# Nanobody contacts on a Flavobacteriaceae zinc ribbon protein

The site on this putative zinc ribbon domain-containing protein from Flavobacteriaceae posed a problem of mixed chemistry. Methionines and prolines, which favor burial against nonpolar groups, lay among acidic, basic and amide side chains, which need water or a polar partner. A nanobody had to accommodate both kinds with its three loops.

Target sequence: MKPLQCQSCGMMFPKEDVGTNRDNSPNEDFCYNCFQNGEFTDHHLTLHNLEIRLLEMAKLHNEISLEEAQQIIRVLPDLKRWRMNHI

Starting nanobody: DVQLVESGGGLVQPGGSLRLSCAYSGSSSILNAVDWYRQAPGKERELVAGIRIRYLGRADSTNYADSVKGRFTISRDSAKNTVYLQMNSLKPEDTAVYYCNADVIVDGEEYDYWGQGTQVTVSS

Predicted starting complex, target first:
């Protein structure tokens, strides 16, 4: 199966963990942790704070490699949440 | 390559405790979920407990079958890539082969891995 990349946090996630719209329908752009009931779960998240959390996964928790964390960080500005919306 | 190694099964008296371990290894992989299943002789395999790993400083999400709620606890050691099933107040009906199942992402692809199983026997 092909996992999805969350357009907020940049983490890969399986289709079972999709976000939810206000009507409880699936939203495949965002993972469940980032998007519920049609809203981002952390309205105040910034790219800077997200970068810090990704580096902590690598450096403090050994949950991903530093290289993997840096690859995610590099693409964050291009993700749907962080770039200007298109028509 | 992903490998799952189960351990911790054995013979225990009713009311006793065991802790099962499911150790995960693999490079360039993201562990999404670990589930424990069990299968007793003559019965269908059933889900016992699951943990969904939430990363980024978030608390993991857990779920339990009604038959084990309050007695079993699933947990994860973030430093050891190991998921545990703490089984307390064991009953004869908990006798089964217990299997761990891991959902992982390896190189952008999602895979599902099973352990070989570990026998738990609860008998006086």
């Amino acid at each position: 199966m092909k996992p999805l990349q969350c357009q907020s946090c940049g983490m890969m996630f399986p289709k079972e963990d999709v976000g939810t719209n206000r009507d409880n329908s699936p939203n495949e752009d965002f993972c469940y942790n980032c998007f519920q009931n049609g809203e981002f779960t952390d309205h105040h998240l910034t790219l800077h704070n997200l970068e810090i959390r990704l580096l902590e996964m690598a450096k403090l928790h050994n949950e991903i490699s530093l290289e993997e964390a840096q690859q995610i960080i590099r693409v964050l500005p291009d993700l749907k949440r962080w770039r200007m919306n298109h028509i | 390559d992903v490998q799952l190694v189960e351990s911790g099964g054995g013979l225990v008296q009713p009311g006793g405790s065991l802790r099962l371990s499911c150790a995960y290894s693999g490079s360039s992989s993201i562990l999404n979920a670990v589930d424990w299943y069990r299968q007793a002789p003559g019965k269908e395999r059933e889900l016992v407990a699951g943990i969904r790993i939430r990363y980024l400083g978030r608390a993991d999400s857990t779920n339990y079958a009604d038959s084990v709620k309050g007695r079993f606890t699933i947990s994860r050691d973030s430093a050891k890539n190991t998921v545990y099933l703490q089984m307390n107040s064991l009953k004869p009906e908990d006798t089964a082969v217990y299997y761990c199942n891991a959902d992982v992402i390896v190189d952008g692809e999602e895979y599902d891995y099973w352990g070989q199983g570990t026998q738990v026997t609860v008998s006086s």

All structures and outcomes here were computed, and none was tested experimentally. Numbering is sequential along each chain rather than by an antibody scheme, and residues belong to the binder unless labelled as the target's. Each mutant was made from, and compared with, the parent sequence, meaning the best design up to that point.

## CDR3 and the target's N-terminus

The predicted effect of A33->G/G108->R/E109->D was reduced target engagement, with no reliable pose. In CDR3, E109 had formed a salt bridge with target K2 and G108 had grazed target P3, while A33 in CDR1 had no steady contact. Aspartate's shorter reach or a new positive charge near the lysine may have hurt, but the changes were not separated.

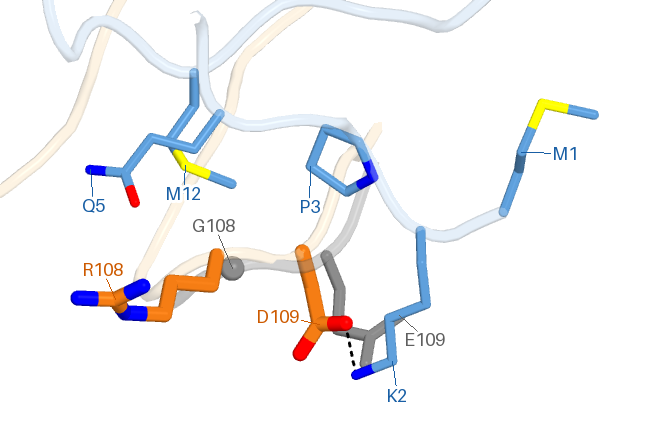
E109->D and G108->R near target M1, K2 and P3, with old side chains gray, new ones orange and target residues blue. Here and below, any dashes link polar atoms that lie close in one sampled model; a bond that most other predictions lack is treated as absent in the text.

For E110->L, the takeaway was that predicted binding deteriorated. E110 had rested against target M1 and P14 and shared a backbone hydrogen bond with that methionine, although it lay near the like charge of target E16. Removing the charge brought no benefit here, and the uncertain pose left the reason open.

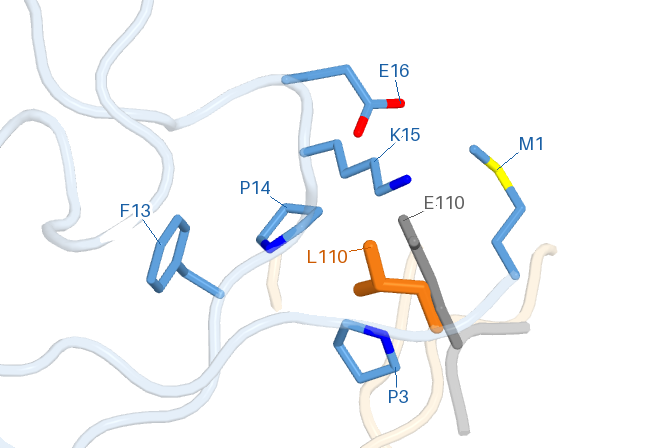
E110->L laid onto the parent's pose, near target M1, P3, P14 and E16.

## CDR2 around target N33 and M57

The R54->Q form was predicted to grip the target far less tightly and had no settled pose. R54 had lain against target N33. Glutamine is shorter and neutral, so it may have lacked the reach or charge needed near the acidic target D17.

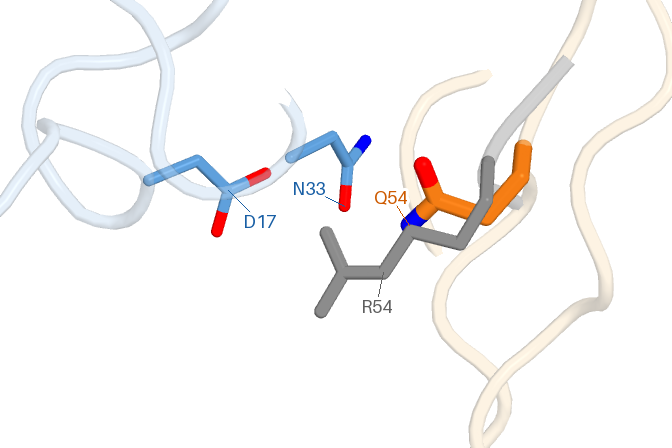
R54->Q laid onto the parent's pose, beside target D17 and N33.

Modelled engagement fell sharply with Y55->T/E109->T, and the mutant could not be placed with confidence. Y55 had covered target M11, M57 and E63. Threonine could plausibly replace neither that broad ring nor the salt bridge from E109 to target K2, and either loss may have mattered.

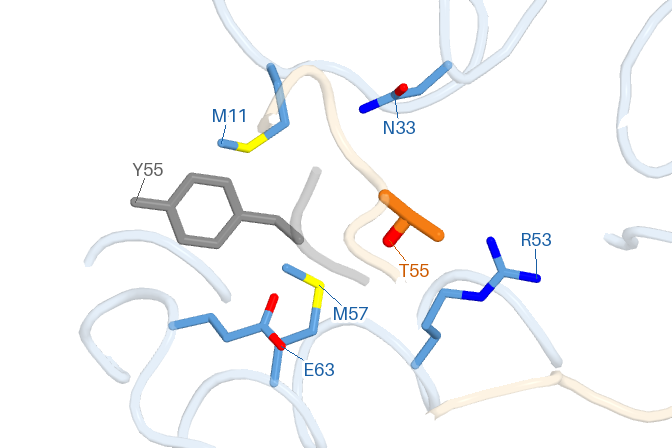
Y55->T beside target M11, M57 and E63.

With G26->Q/L56->F, predicted binding improved, and this mutant became the parent sequence. L56 had sat among target C9, L50, R53, L54 and M57. Phenylalanine kept those neighbors and also reached target M11, consistent with better filling of a largely nonpolar pocket. In CDR1, Q26 hydrogen-bonded to the backbone of target E63, where glycine had made no steady contact, so credit could not yet be divided.

Elsewhere, R54 shifted from target N33 to Y32, R58 gained a hydrogen bond to target T41, and E110 lost its backbone bond to target M1.

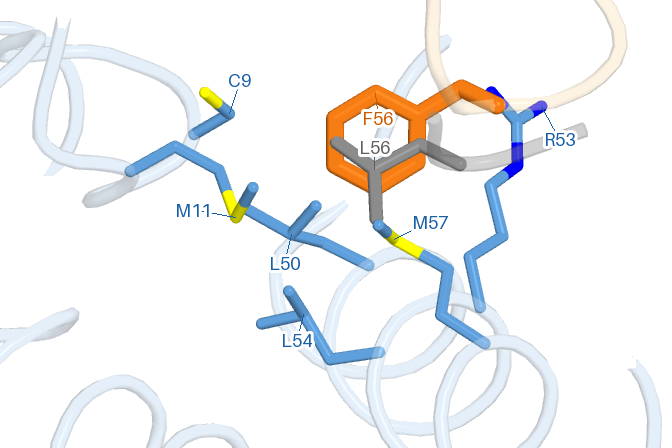
L56->F among target C9, M11, L50, R53, L54 and M57.

The Y55->G form was expected to hold the target much more weakly, and no dependable pose emerged. This single change removed the ring that had lain over the target's methionine surface. Glycine also loosens a backbone, so both packing and loop shape may have suffered.

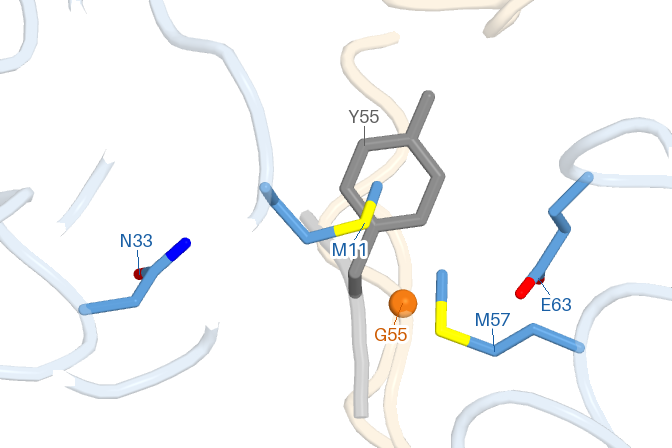
Y55->G near target M11, N33, M57 and E63.

## CDR1 and CDR2 along the target's loops

S28->F/S29->Y/R58->I increased predicted engagement, and all three changes were carried forward. In CDR1, S28 had only brushed target S65 and E68, whereas F28 settled against that serine. Y29 made a glancing contact with target E63, where S29 had made no steady one. I58 stayed against target N33 but gave up arginine's hydrogen bonds to that residue's backbone and to target T41. Added nonpolar packing may have outweighed those bonds, though no change was isolated.

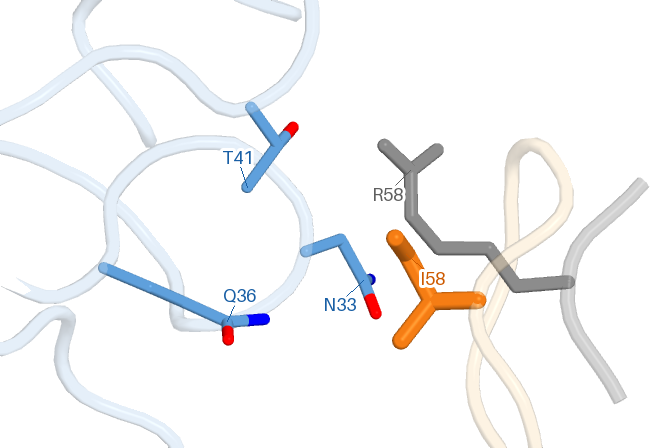
R58->I beside target N33, Q36 and T41.

For the reversion F56->L, predicted binding deteriorated greatly. Leucine touched target L50 and L54, which the ring no longer did in this parent, but lost target M11, and R54 left target Y32. New contacts, including a salt bridge from framework R76 to target E63, did not compensate. This isolated the value of F56 and suggested that an aromatic ring reaching target M11 suited the pocket better.

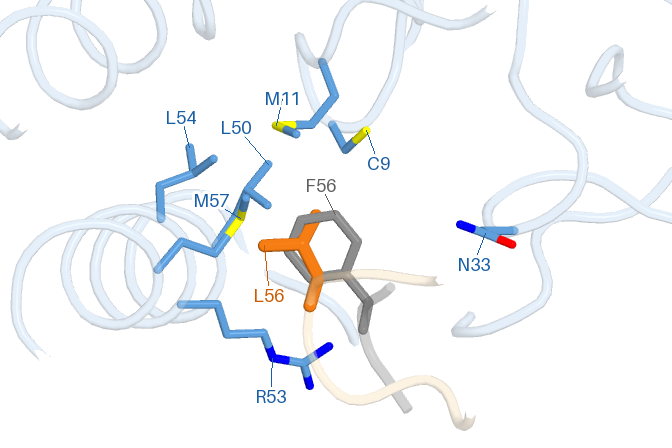
F56->L among target C9, M11, L50, R53, L54 and M57.

The Y55->F/I58->F form had a looser predicted grip. F55 kept target M57 and E63 and added M11, but the hydrogen bond from the backbone of position 55 to target N33 disappeared. F58 still touched that asparagine, and E110 regained target M1. Since the lost bond did not involve tyrosine's hydroxyl, a shift of the loop, caused by either change, was a plausible explanation.

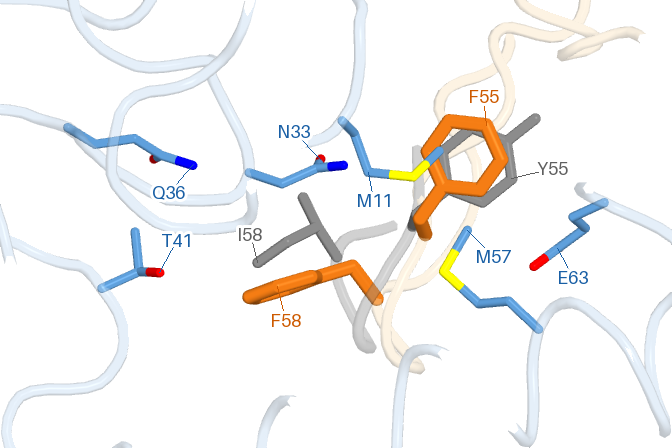
Y55->F and I58->F near target M11, N33, T41, M57 and E63.

R52->S/R54->Y greatly reduced computed engagement and left the pose unresolved. In the parent sequence, both arginines formed salt bridges with target D17, and R54 also lay against target Y32. Neither replacement could balance the aspartate's charge, which probably explained the drop and agreed with the earlier glutamine at position 54.

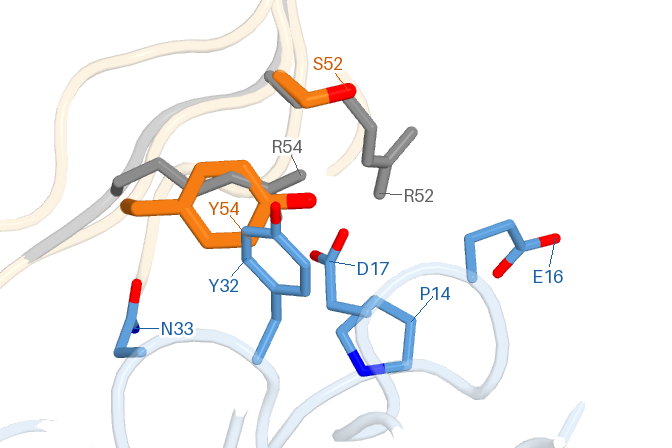
R52->S and R54->Y laid onto the parent's pose, near target E16, D17 and Y32.

Predicted binding deteriorated badly with N32->V/F56->Q/I105->L, which gave no trustworthy pose. N32 in CDR1 had touched target P14, and I105 in CDR3 had nestled against target P3, M12 and F13. A polar amide in the pocket of F56 was a likely liability, but the other changes could have contributed.

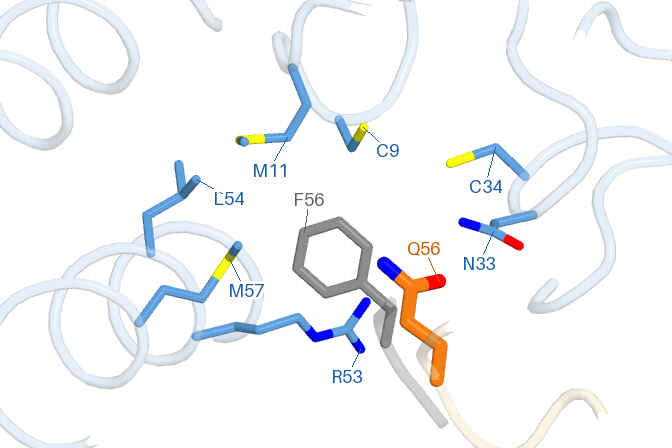
F56->Q near target C9, M11, R53 and M57.

The Y55->K/F56->R form was predicted to grip far more weakly, with its placement uncertain. Both rings had leaned on target M57. Their replacements would have brought positive charge to a mostly nonpolar surface beside target R53, probably at a cost in desolvation and repulsion.

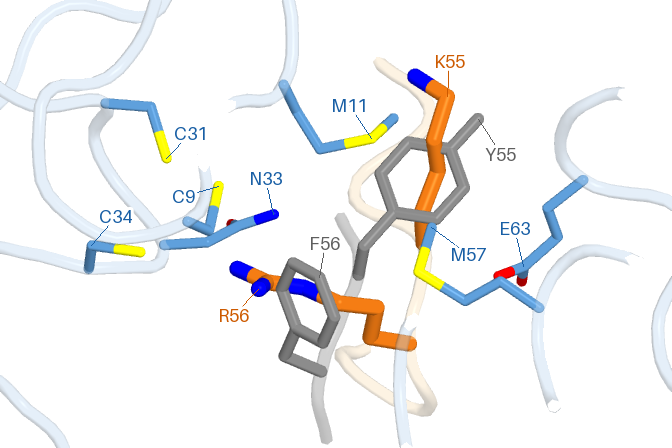
Y55->K and F56->R near target C9, M11, M57 and E63.

## Loops around target M12 and E63

I30->F lowered modelled engagement by a large margin. The ring touched the same target residues as isoleucine had in CDR1, namely M11, M12 and I64, and Q26 gained a hydrogen bond to target N62. The contacts did not explain the loss, although the space may have suited a compact, branched side chain better.

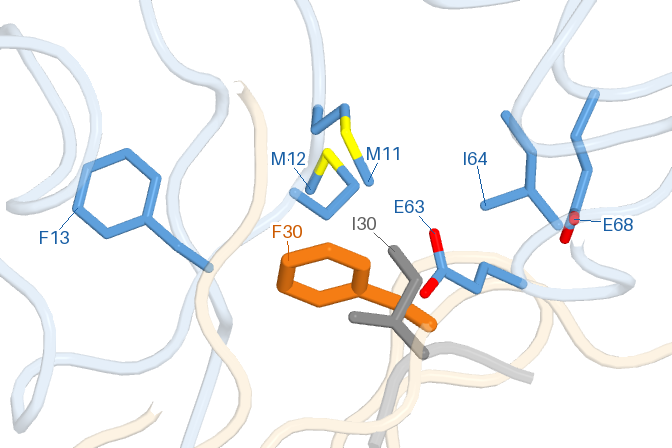
I30->F against target M11, M12 and I64.

For Y29->I/I105->G/G108->I, predicted binding fell steeply and no convincing pose remained. Y29 and G108 had only skimmed target E63 and P3, respectively. Stripping I105 from target P3, M12 and F13 seemed the likeliest cause, though replacing G108 could also have strained CDR3.

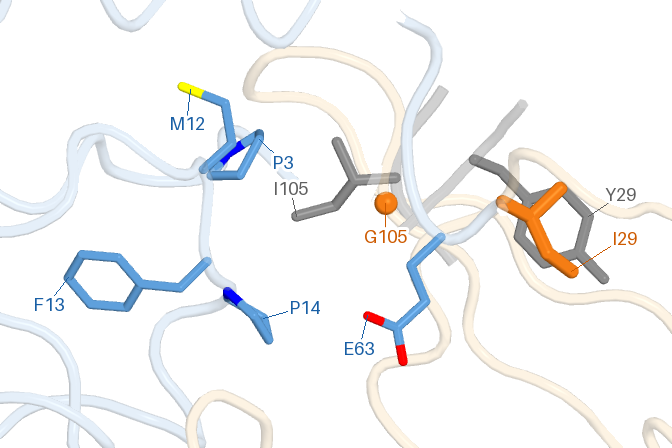
I105->G and Y29->I laid onto the parent's pose, near target P3, M12, F13 and E63.

The F28->M/Y55->D form was expected to grip much less tightly and lacked a reliable pose. F28 lost the ring that had met target S65, and Y55 gave way to a short acid at a position facing target M57 and E63. Like-charge repulsion may have compounded the lost packing.

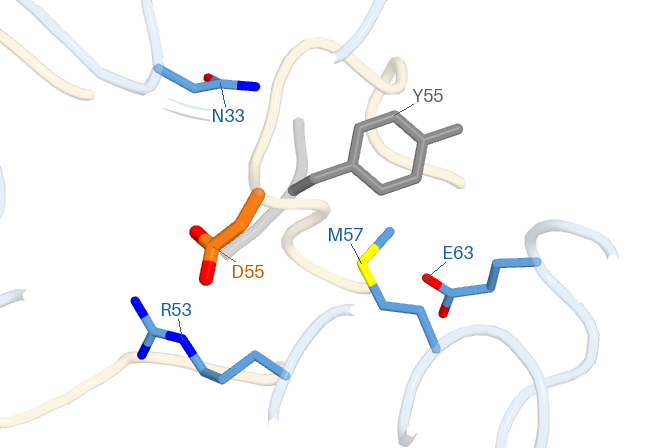
Y55->D near target N33, R53, M57 and E63.

Predicted engagement was far lower for I58->S/I105->Y/G108->L, whose pose was indeterminate. Serine offered less surface to target N33, while tyrosine and leucine added bulk around target P3, where I105 already fitted. Crowding in CDR3 was one possible cause among these.

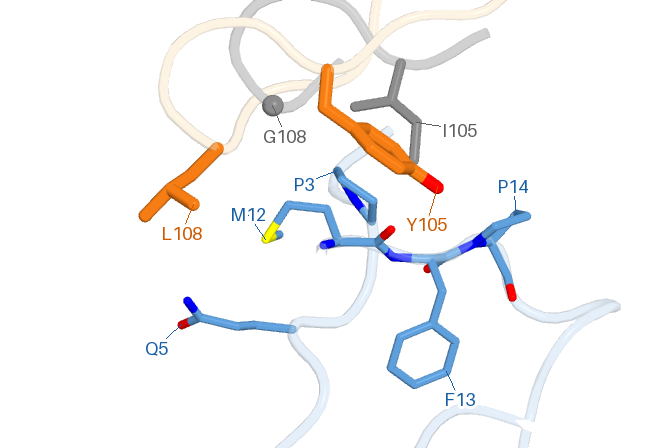
I105->Y and G108->L near target P3, M12, F13 and P14.

## The flanks at target P3 and N33

When E110->L was made in this later parent sequence, predicted binding improved, and the change was kept. Leucine removed the like charge near target E16 and rested on target P3. R52 now also touched target E16, and I58 reached target T41. The same change had fared worse in the starting design, where E110 was still engaged with target M1 and P14. With those contacts already gone, the glutamate probably had less to lose.

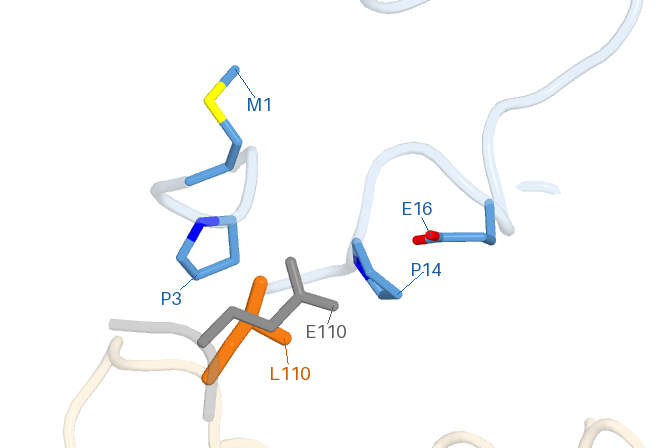
E110->L near target M1, P3, P14 and E16.

The I58->L form was predicted to grip the target less tightly. Isoleucine had spanned target Y32, N33 and T41, whereas leucine retained only the asparagine. R52 also lost target E16, although L110 gained target M1. As the two side chains are isomers, branching near the backbone probably mattered more than hydrophobicity alone.

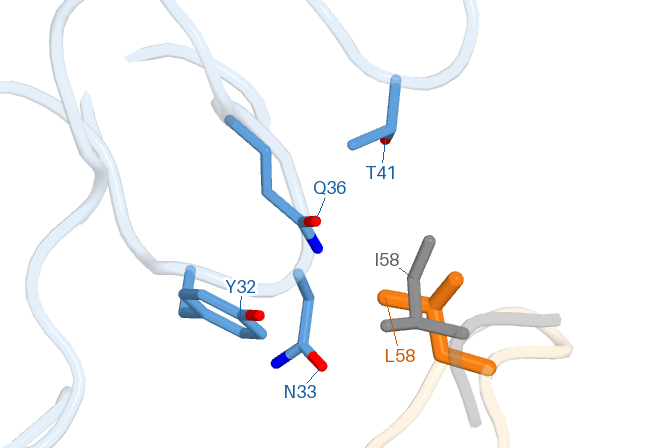
I58->L beside target Y32, N33 and T41.

## The interface as a whole

The best design carried G26->Q/S28->F/S29->Y/L56->F/R58->I/E110->L. Its interface was modelled with confidence, and its predicted binding was far better than that of the starting nanobody.

Final nanobody: DVQLVESGGGLVQPGGSLRLSCAYSQSFYILNAVDWYRQAPGKERELVAGIRIRYFGIADSTNYADSVKGRFTISRDSAKNTVYLQMNSLKPEDTAVYYCNADVIVDGELYDYWGQGTQVTVSS

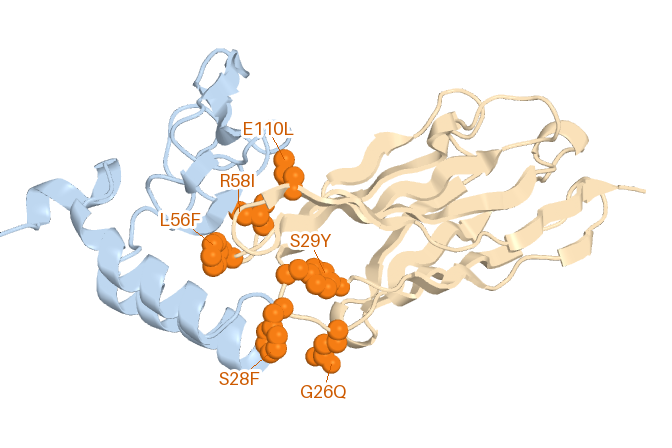
The final complex, with the target pale blue, the binder pale orange and side chains that differ from the start shown as orange spheres.

The predictions favored an aromatic core in CDR2, with Y55 over target M57 and E63, and F56 against target C9, M11, R53 and M57. Beside it they favored positive charge from R52 and R54 at target D17. Isoleucine suited position 30 at target M11 and I64, and position 58 at target Y32, N33 and T41. Leucine suited position 110 at target P3 once the other changes were present. Support for F28 near target S65, I105 at target P3, M12 and F13, and E109 at target K2 came only from combined changes.

Mutants with small, polar or charged replacements for the CDR2 rings were disfavored, as were those that neutralized the arginines facing target D17. The predictions also argued against treating nonpolar side chains as interchangeable, since phenylalanine at 30 and leucine at 56 or 58 each weakened modelled binding.